How does a nanobody grip a surface where exposed leucines and tryptophans lie among cysteines, histidines and acidic side chains? Greasy groups need covering, while polar groups need partners to replace the water they lose. The target that poses this problem is a RING-type domain-containing protein from Acidobacteriota, possibly just one domain of it.

Target sequence: MRNTRTTRRPLLREREKQRQRTQLTGPRIRCPLCEWRPSAEDLWGCLCGHAWHTFDTGGICPSCLHQWKVTQCHSCNGWPAHSDWYEY

Starting nanobody: QVQLVESGGGLVQAGGSLRLSCTASGRTLSNYAVAWFRQAPGKERDRVSAILVALGITWYHDSVKGRFTISRDNAKNTVYLQMNSLKPEDTAVYYCAAWNLPRSSRSALYDYWGQGTQVTVSS

Predicted starting complex, target first:
Amino acid sequence: MRNTRTTRRPLLREREKQRQRTQLTGPRIRCPLCEWRPSAEDLWGCLCGHAWHTFDTGGICPSCLHQWKVTQCHSCNGWPAHSDWYEY
Amino acid sequence: QVQLVESGGGLVQAGGSLRLSCTASGRTLSNYAVAWFRQAPGKERDRVSAILVALGITWYHDSVKGRFTISRDNAKNTVYLQMNSLKPEDTAVYYCAAWNLPRSSRSALYDYWGQGTQVTVSS
Repeated sequence: MRNTRTTRRPLLREREKQRQRTQLTGPRIRCPLCEWRPSAEDLWGCLCGHAWHTFDTGGICPSCLHQWKVTQCHSCNGWPAHSDWYEY
Repeated sequence: QVQLVESGGGLVQAGGSLRLSCTASGRTLSNYAVAWFRQAPGKERDRVSAILVALGITWYHDSVKGRFTISRDNAKNTVYLQMNSLKPEDTAVYYCAAWNLPRSSRSALYDYWGQGTQVTVSS
């Protein structure tokens, strides 16, 4: 295995400053009305009959390609705009 | 719970029109999606159209686009299917069904079904 040398120490102290350290987390996903947070197992149904985790696709049904611009909260039953679920 | 009653079926000549109604009792349909299905003898049950009642968002199977219109009247707790330019191939028993979309991952996809109404289109 043609692998790393022990000289990595000098490189690490300088190049660590350029790594994407501040980008460790993506947006927080929660209902903008009540703060409910979806789990990975939660599913939403499209009117075409397909069910999927809507945040995997940004609200697009992968079966019929309909862009869902609103997303129902499973906790408060509101229909806030899908884009409002993402807190950066 | 929710009881769904369809009405408006009947015999009509090709090119004609019918309007089906699906009226709910027990609970408002405001938290539900409502779909129309149809089943002809010897055929699988097909999804025809659906509406998200709270928002009026609709869906149509390609075979009925441009001919059928789904709508709602929240004051009457009723969903309609306006069927225009009817063809003999539209002959079937039509059912309305309702479900709560946030729980559509359950194996029983529809919480409530009507008993069906016959639509017969003669040539």

Numbering runs sequentially along each chain and follows no antibody scheme. All structures and outcomes here are model predictions, untested by experiment. Every substitution is made in the binder and judged against the working design, the best one so far.

At the start, the binder's CDR2 lies over target L47, C48, W68 and W79, with framework R47 also touching C48. CDR3 meets target G45, Q72 and H74.

## Design 1: A54I

A54 in CDR2 only grazes target W79. With isoleucine in its place, predicted binding improves. I54 rests against W79, and the larger side chain probably covers indole surface that a methyl group leaves exposed. A54I enters the working design.

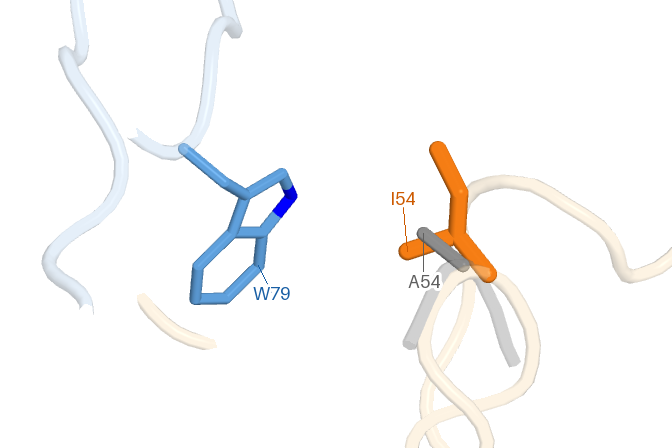
A54I beside target W79, with the old side chain gray, the new one orange and the target's residues blue. Dashes in these pictures mark polar contacts in a single prediction; the text follows the consensus of the predictions, so the two can differ.

## Design 2: S105Y

S105 in CDR3 has no lasting target contact. Introduce tyrosine and predicted binding barely shifts. Y105 lies against target L43 and W44, but binder I54 leaves target W79 and binder R103 loses its hydrogen bond to target N77. Gains and losses may cancel, and serine stays.

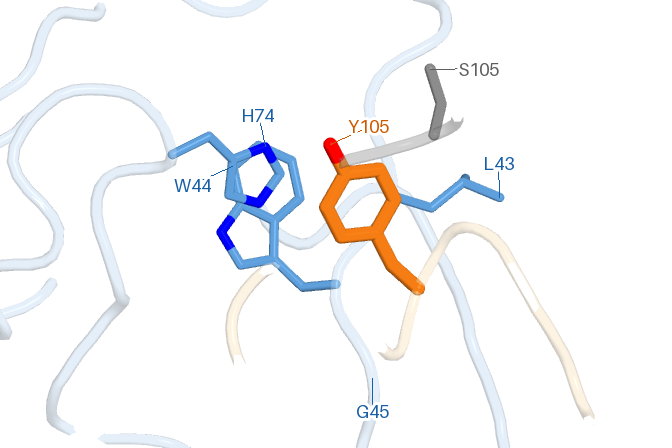
S105Y near target L43, W44, G45 and H74, with the old binder laid onto the new pose.

## Design 3: A33I/I54M/R103N/S105Y

A33 in CDR1 brushes target L47, I54 sits on W79, R103 in CDR3 hydrogen-bonds to H74 and N77, and S105 is free. Predicted affinity: much worse.

The pose shifts. I33, M54 and Y105 all find hydrophobic contacts, but N103 holds nothing and binder L52 leaves target W68. Losing the R103 bonds may contribute, though no single substitution can be blamed.

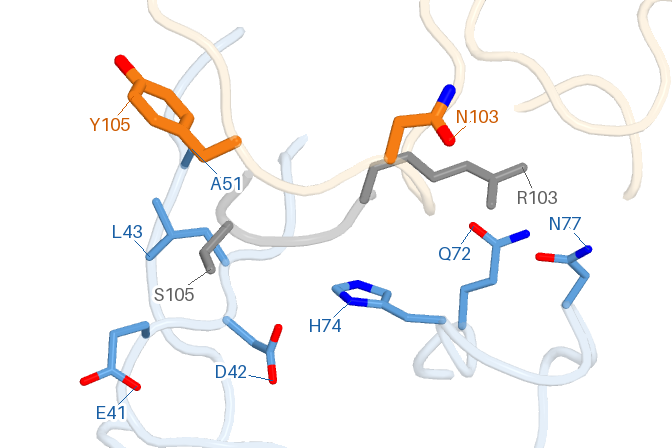
R103N and S105Y near target L43, A51, H74 and N77.

## Design 4: L52P

L52 in CDR2 touches target L47, W68 and W79 together. With proline, predicted binding comes out far weaker than for the working design, and no reliable pose emerges. Proline has less reach and constrains the backbone, so it could both vacate this patch and distort the loop.

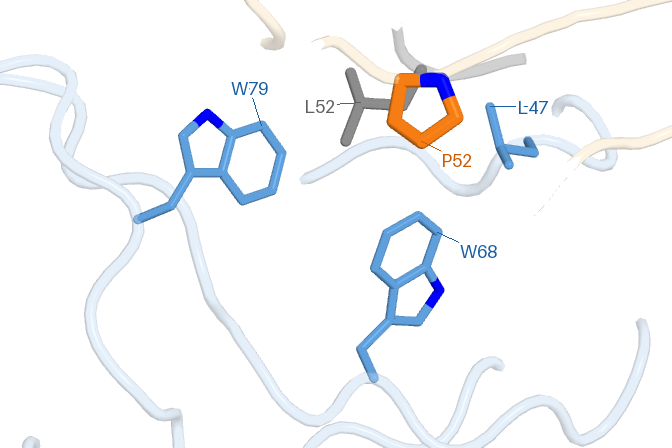
L52P with target L47, W68 and W79.

## Design 5: L52M/V53P/S107T/D111Y

Of these residues only L52 holds the target, at L47, W68 and W79. V53 in CDR2 and S107 and D111 in CDR3 have no stable contacts. The predicted consequence is that binding worsens sharply. The complex cannot be modelled with confidence, so disruption of CDR2 is only a plausible guess.

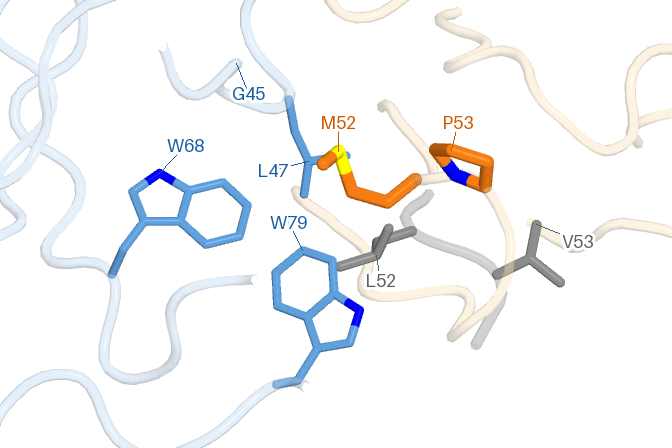
L52M and V53P with target G45, L47, W68 and W79.

## Design 6: P102L

In the working design, P102 of CDR3 lies against target G45. Introduce leucine and the result is an improvement in predicted binding.

L102 contacts target Q72 and H74, and its neighbor L101 gains a backbone-to-backbone hydrogen bond with target G45, although the bond from binder R103 to target N77 goes. Removing the proline ring may let the loop settle along the target strand. The working design now carries A54I/P102L.

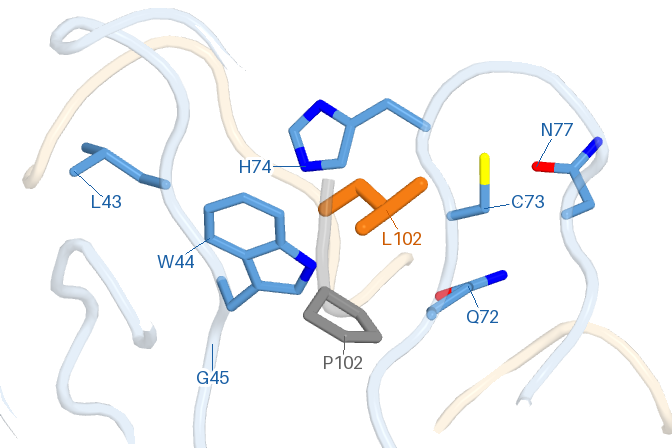
P102L among target W44, G45, Q72 and H74.

## Design 7: L52M/I54A/W99F/L102P

L52 spans target L47, W68 and W79, and I54 touches W79. In CDR3, W99 meets target L47, and L102 meets Q72 and H74. Predicted affinity: greatly reduced.

M52 and P102 keep the same partners, while A54 only skims target W79 and F99 only skims C46. Both earlier gains are reversed here, but the loss cannot be divided among the substitutions.

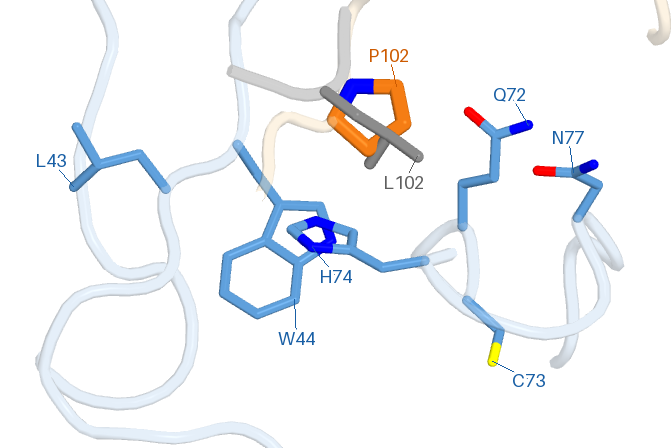
L102P near target W44, Q72 and H74.

## Design 8: L52I/I57S/W59F/L101T

All of these residues touch target L47. W59 also covers C48, L52 reaches W68 and W79, and L101 bonds to G45. With the set replaced, predicted binding comes out far weaker, with no dependable pose. Stripping so much hydrophobic cover from around target L47 is a likely cause.

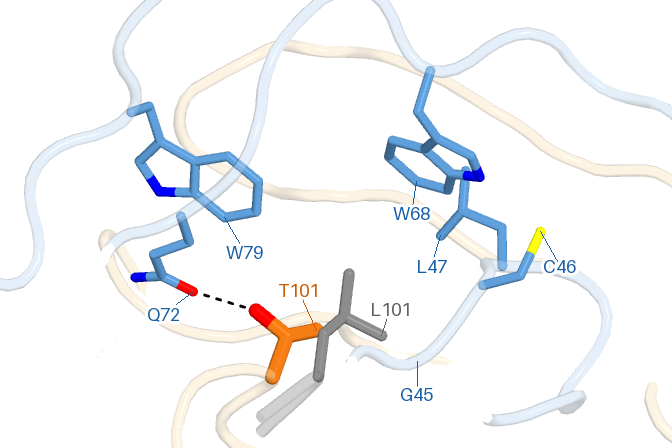
L101T with target G45, C46, L47, W68 and W79.

## Design 9: S30N

S30 in CDR1 makes no persistent target contact. When it becomes asparagine, predicted binding holds. N30 also finds no partner, as expected for a polar exchange away from the interface. Serine stays.

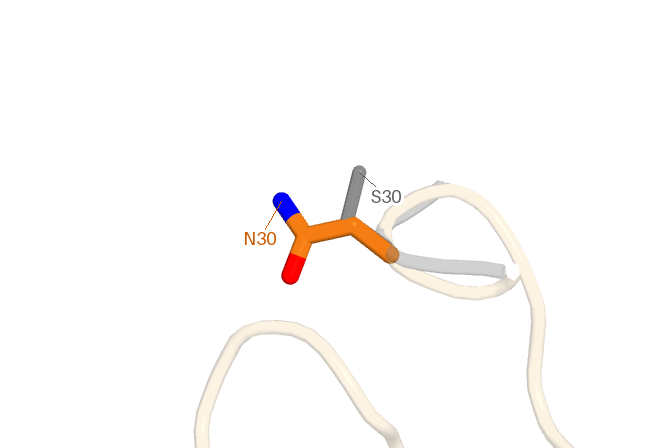
S30N, with no target residue close enough to be drawn.

## Design 10: L55G/L102T/S104D/R106G

L55 in CDR2 covers target W79. In CDR3, L102 meets target Q72 and H74, S104 brushes L43, and R106 touches L43 and bonds to the A51 backbone. Introduce these substitutions and predicted binding declines steeply.

T102 keeps its partners, but both glycines lose contact, and D104 sits close to target D42. Lost packing and repulsion between like charges could each contribute.

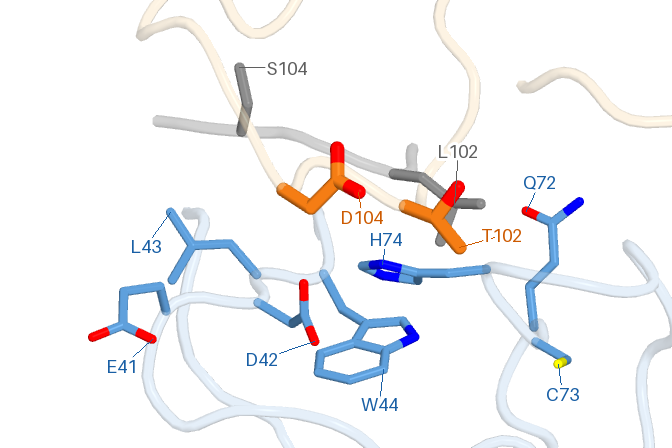
L102T and S104D near target E41, D42, L43, Q72 and H74.

## Design 11: L109R

L109 in CDR3 has no regular target partner. Predicted affinity with arginine: maintained. R109 finds no partner either, and a new bond from binder R103 to the target's G49 backbone brings no evident benefit. The working design is unchanged.

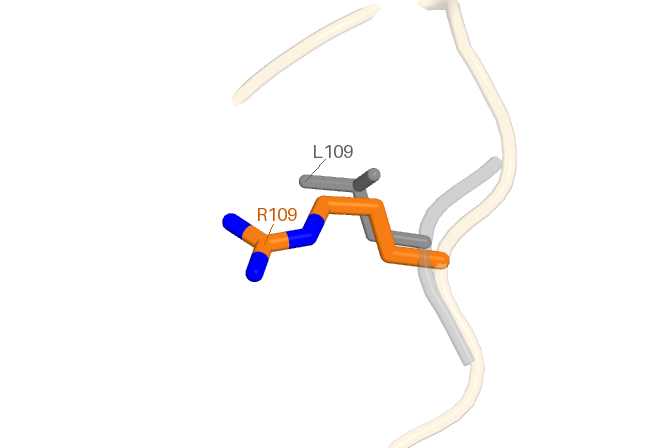
L109R, with no target residue within drawing range.

## Design 12: S105G

S105 now lightly touches target L43 and A51. With glycine, predicted binding comes out about equal to the working design. The light contacts persist, though binder R103 loses a backbone bond to target L43. Since tyrosine was also neutral, this side chain seems to matter little. Serine is retained.

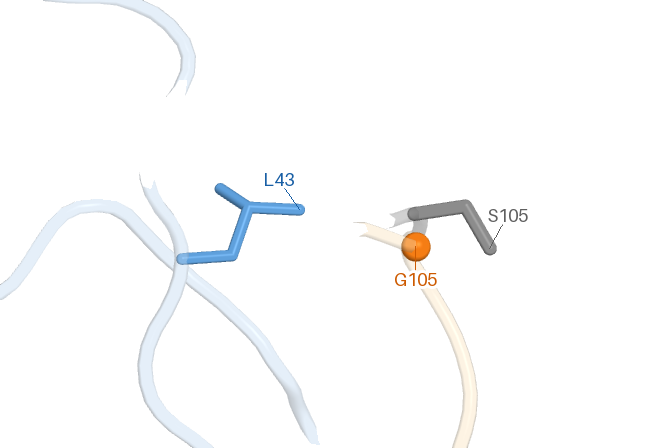
S105G beside target L43.

## Design 13: L52I

L52, which bridges target L47, W68 and W79, is exchanged for its isomer. Predicted binding worsens greatly. I52 keeps the same partners, but binder I57 loses target L47. Branching closer to the backbone may disturb the local fit. This substitution alone could account for design 8.

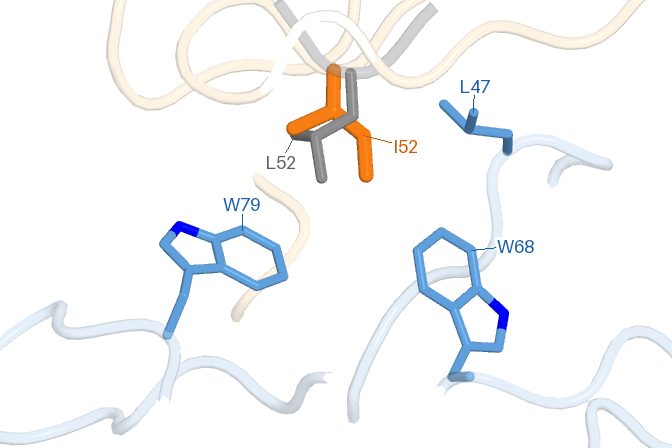
L52I against target L47, W68 and W79.

## Design 14: L52M

The same leucine, between target L47, W68 and W79, becomes a flexible, unbranched residue. Introduce methionine and predicted binding falls a long way.

M52 retains those contacts, but binder I54 leaves target W79 and binder L101 moves from target L47 to W79. With proline and isoleucine also costly, the site appears to need leucine's shape as well as its hydrophobicity. L52M may also explain much of designs 5 and 7.

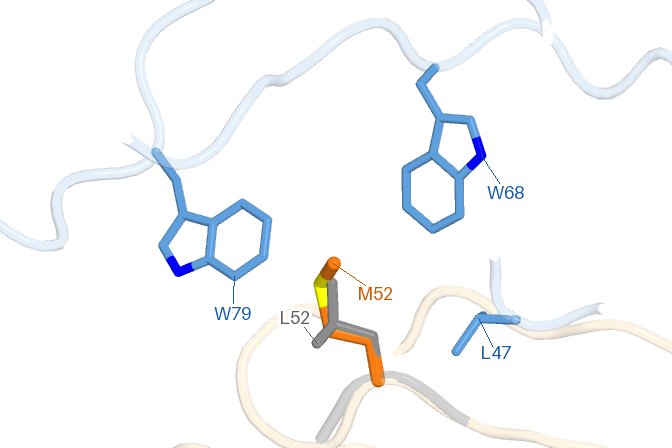
L52M against target L47, W68 and W79.

## Design 15: A50D

A50 in CDR2 sits against target L47. Predicted affinity with aspartate: far worse. D50 still touches that leucine, while binder R47 loses its packing and hydrogen bond with target C48. Pressing a carboxylate against a hydrocarbon probably costs hydration and gives nothing back.

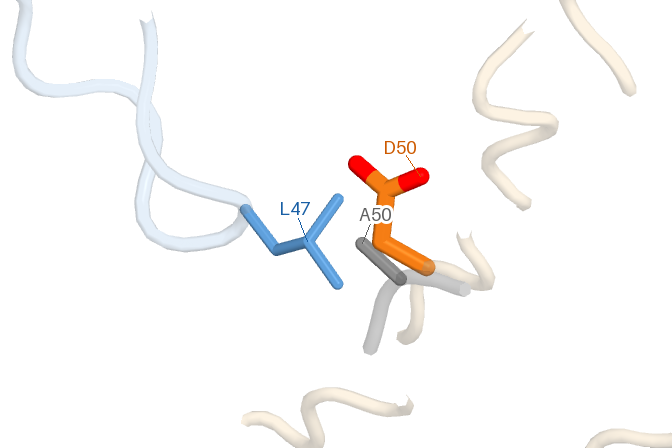
A50D beside target L47.

## Design 16: L102I

L102 contacts target Q72 and H74. With isoleucine, predicted binding comes out roughly level with the working design. I102 keeps both partners, though binder L101 slips off target L47. This position appears less particular about branching than position 52. Leucine stays.

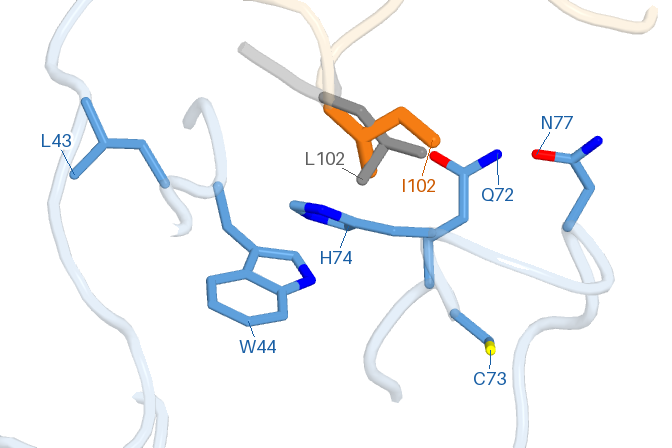
L102I near target W44, Q72 and H74.

## Design 17: S104T/S107T/L109R/D111Y

Among these CDR3 residues, only S104 touches the target, and only faintly, at L43. With the combined substitutions, predicted binding improves.

T104 brushes target E41, D42 and L43, R109 bonds to the G49 backbone, and T107 and Y111 remain free. Binder S105 gains a backbone bond with target E41, and binder R106 forms a salt bridge with it. Binder R47 gains a bond to the target's L47 backbone, while binder L101 leaves that leucine.

The loop may be better placed against the acidic edge. L109R alone was neutral, and no single substitution can take the credit. The whole set joins the working design.

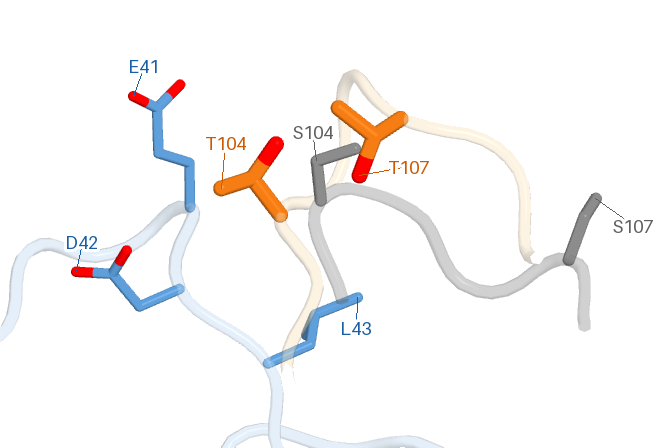
S104T and S107T near target E41, D42 and L43.

## Design 18: L102P

L102 now touches target W44, Q72 and H74. Reintroduce proline and predicted binding declines. P102 has no stable contact, and binder L101 loses its backbone bond to target G45. Binder L52 and I54 also leave target W68 and W79, respectively, despite some new contacts elsewhere. This mirrors design 6 and suggests that proline hinders the loop's fit. Leucine is kept.

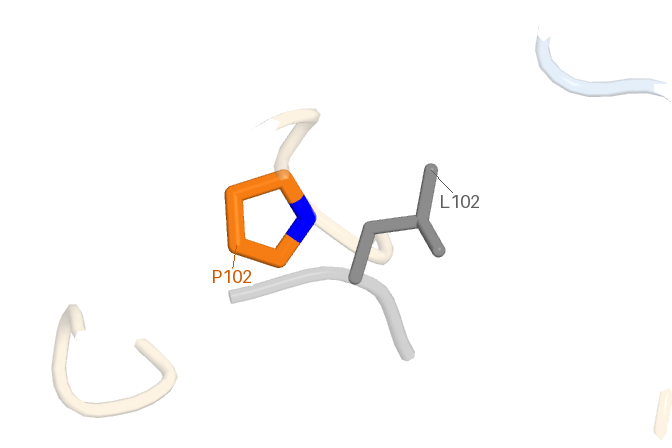
L102P with the old binder laid onto the new pose and no target residue close enough to be drawn.

## What the predictions favor

Design 17 is the best overall, carrying A54I/P102L/S104T/S107T/L109R/D111Y. Its interface is modelled with confidence, and its predicted binding is far better than that of the starting nanobody.

Final sequence: QVQLVESGGGLVQAGGSLRLSCTASGRTLSNYAVAWFRQAPGKERDRVSAILVILGITWYHDSVKGRFTISRDNAKNTVYLQMNSLKPEDTAVYYCAAWNLLRTSRTARYYYWGQGTQVTVSS

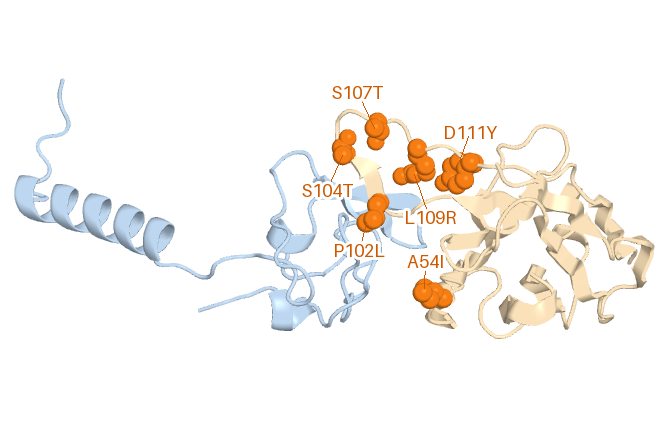
The final complex, with the target pale blue, the binder pale orange and side chains that differ from the start as orange spheres.

The predictions favor closely fitted hydrophobic cover over target L47, W68 and W79. That means leucine at binder position 52, a small nonpolar residue at 50, and a larger aliphatic one such as isoleucine at 54. Binder L55, I57 and W59 complete the patch, though none is tested alone, and framework R47 bonds to the target backbone at L47 and C48.

In CDR3, they favor leucine or isoleucine at 102, against target Q72 and H74, with binder L101, R103 and S105 pairing along the target backbone at G45, L43 and E41. The best model also uses binder R106 for a salt bridge to target E41 and binder R109 for a bond to target G49. The side chains at binder positions 30 and 105 appear tolerant.

The things to avoid are reshaping binder L52, placing a carboxylate against target L47, and putting proline at binder position 102. An acidic residue near target D42 is also suspect, although that evidence comes from a combined change.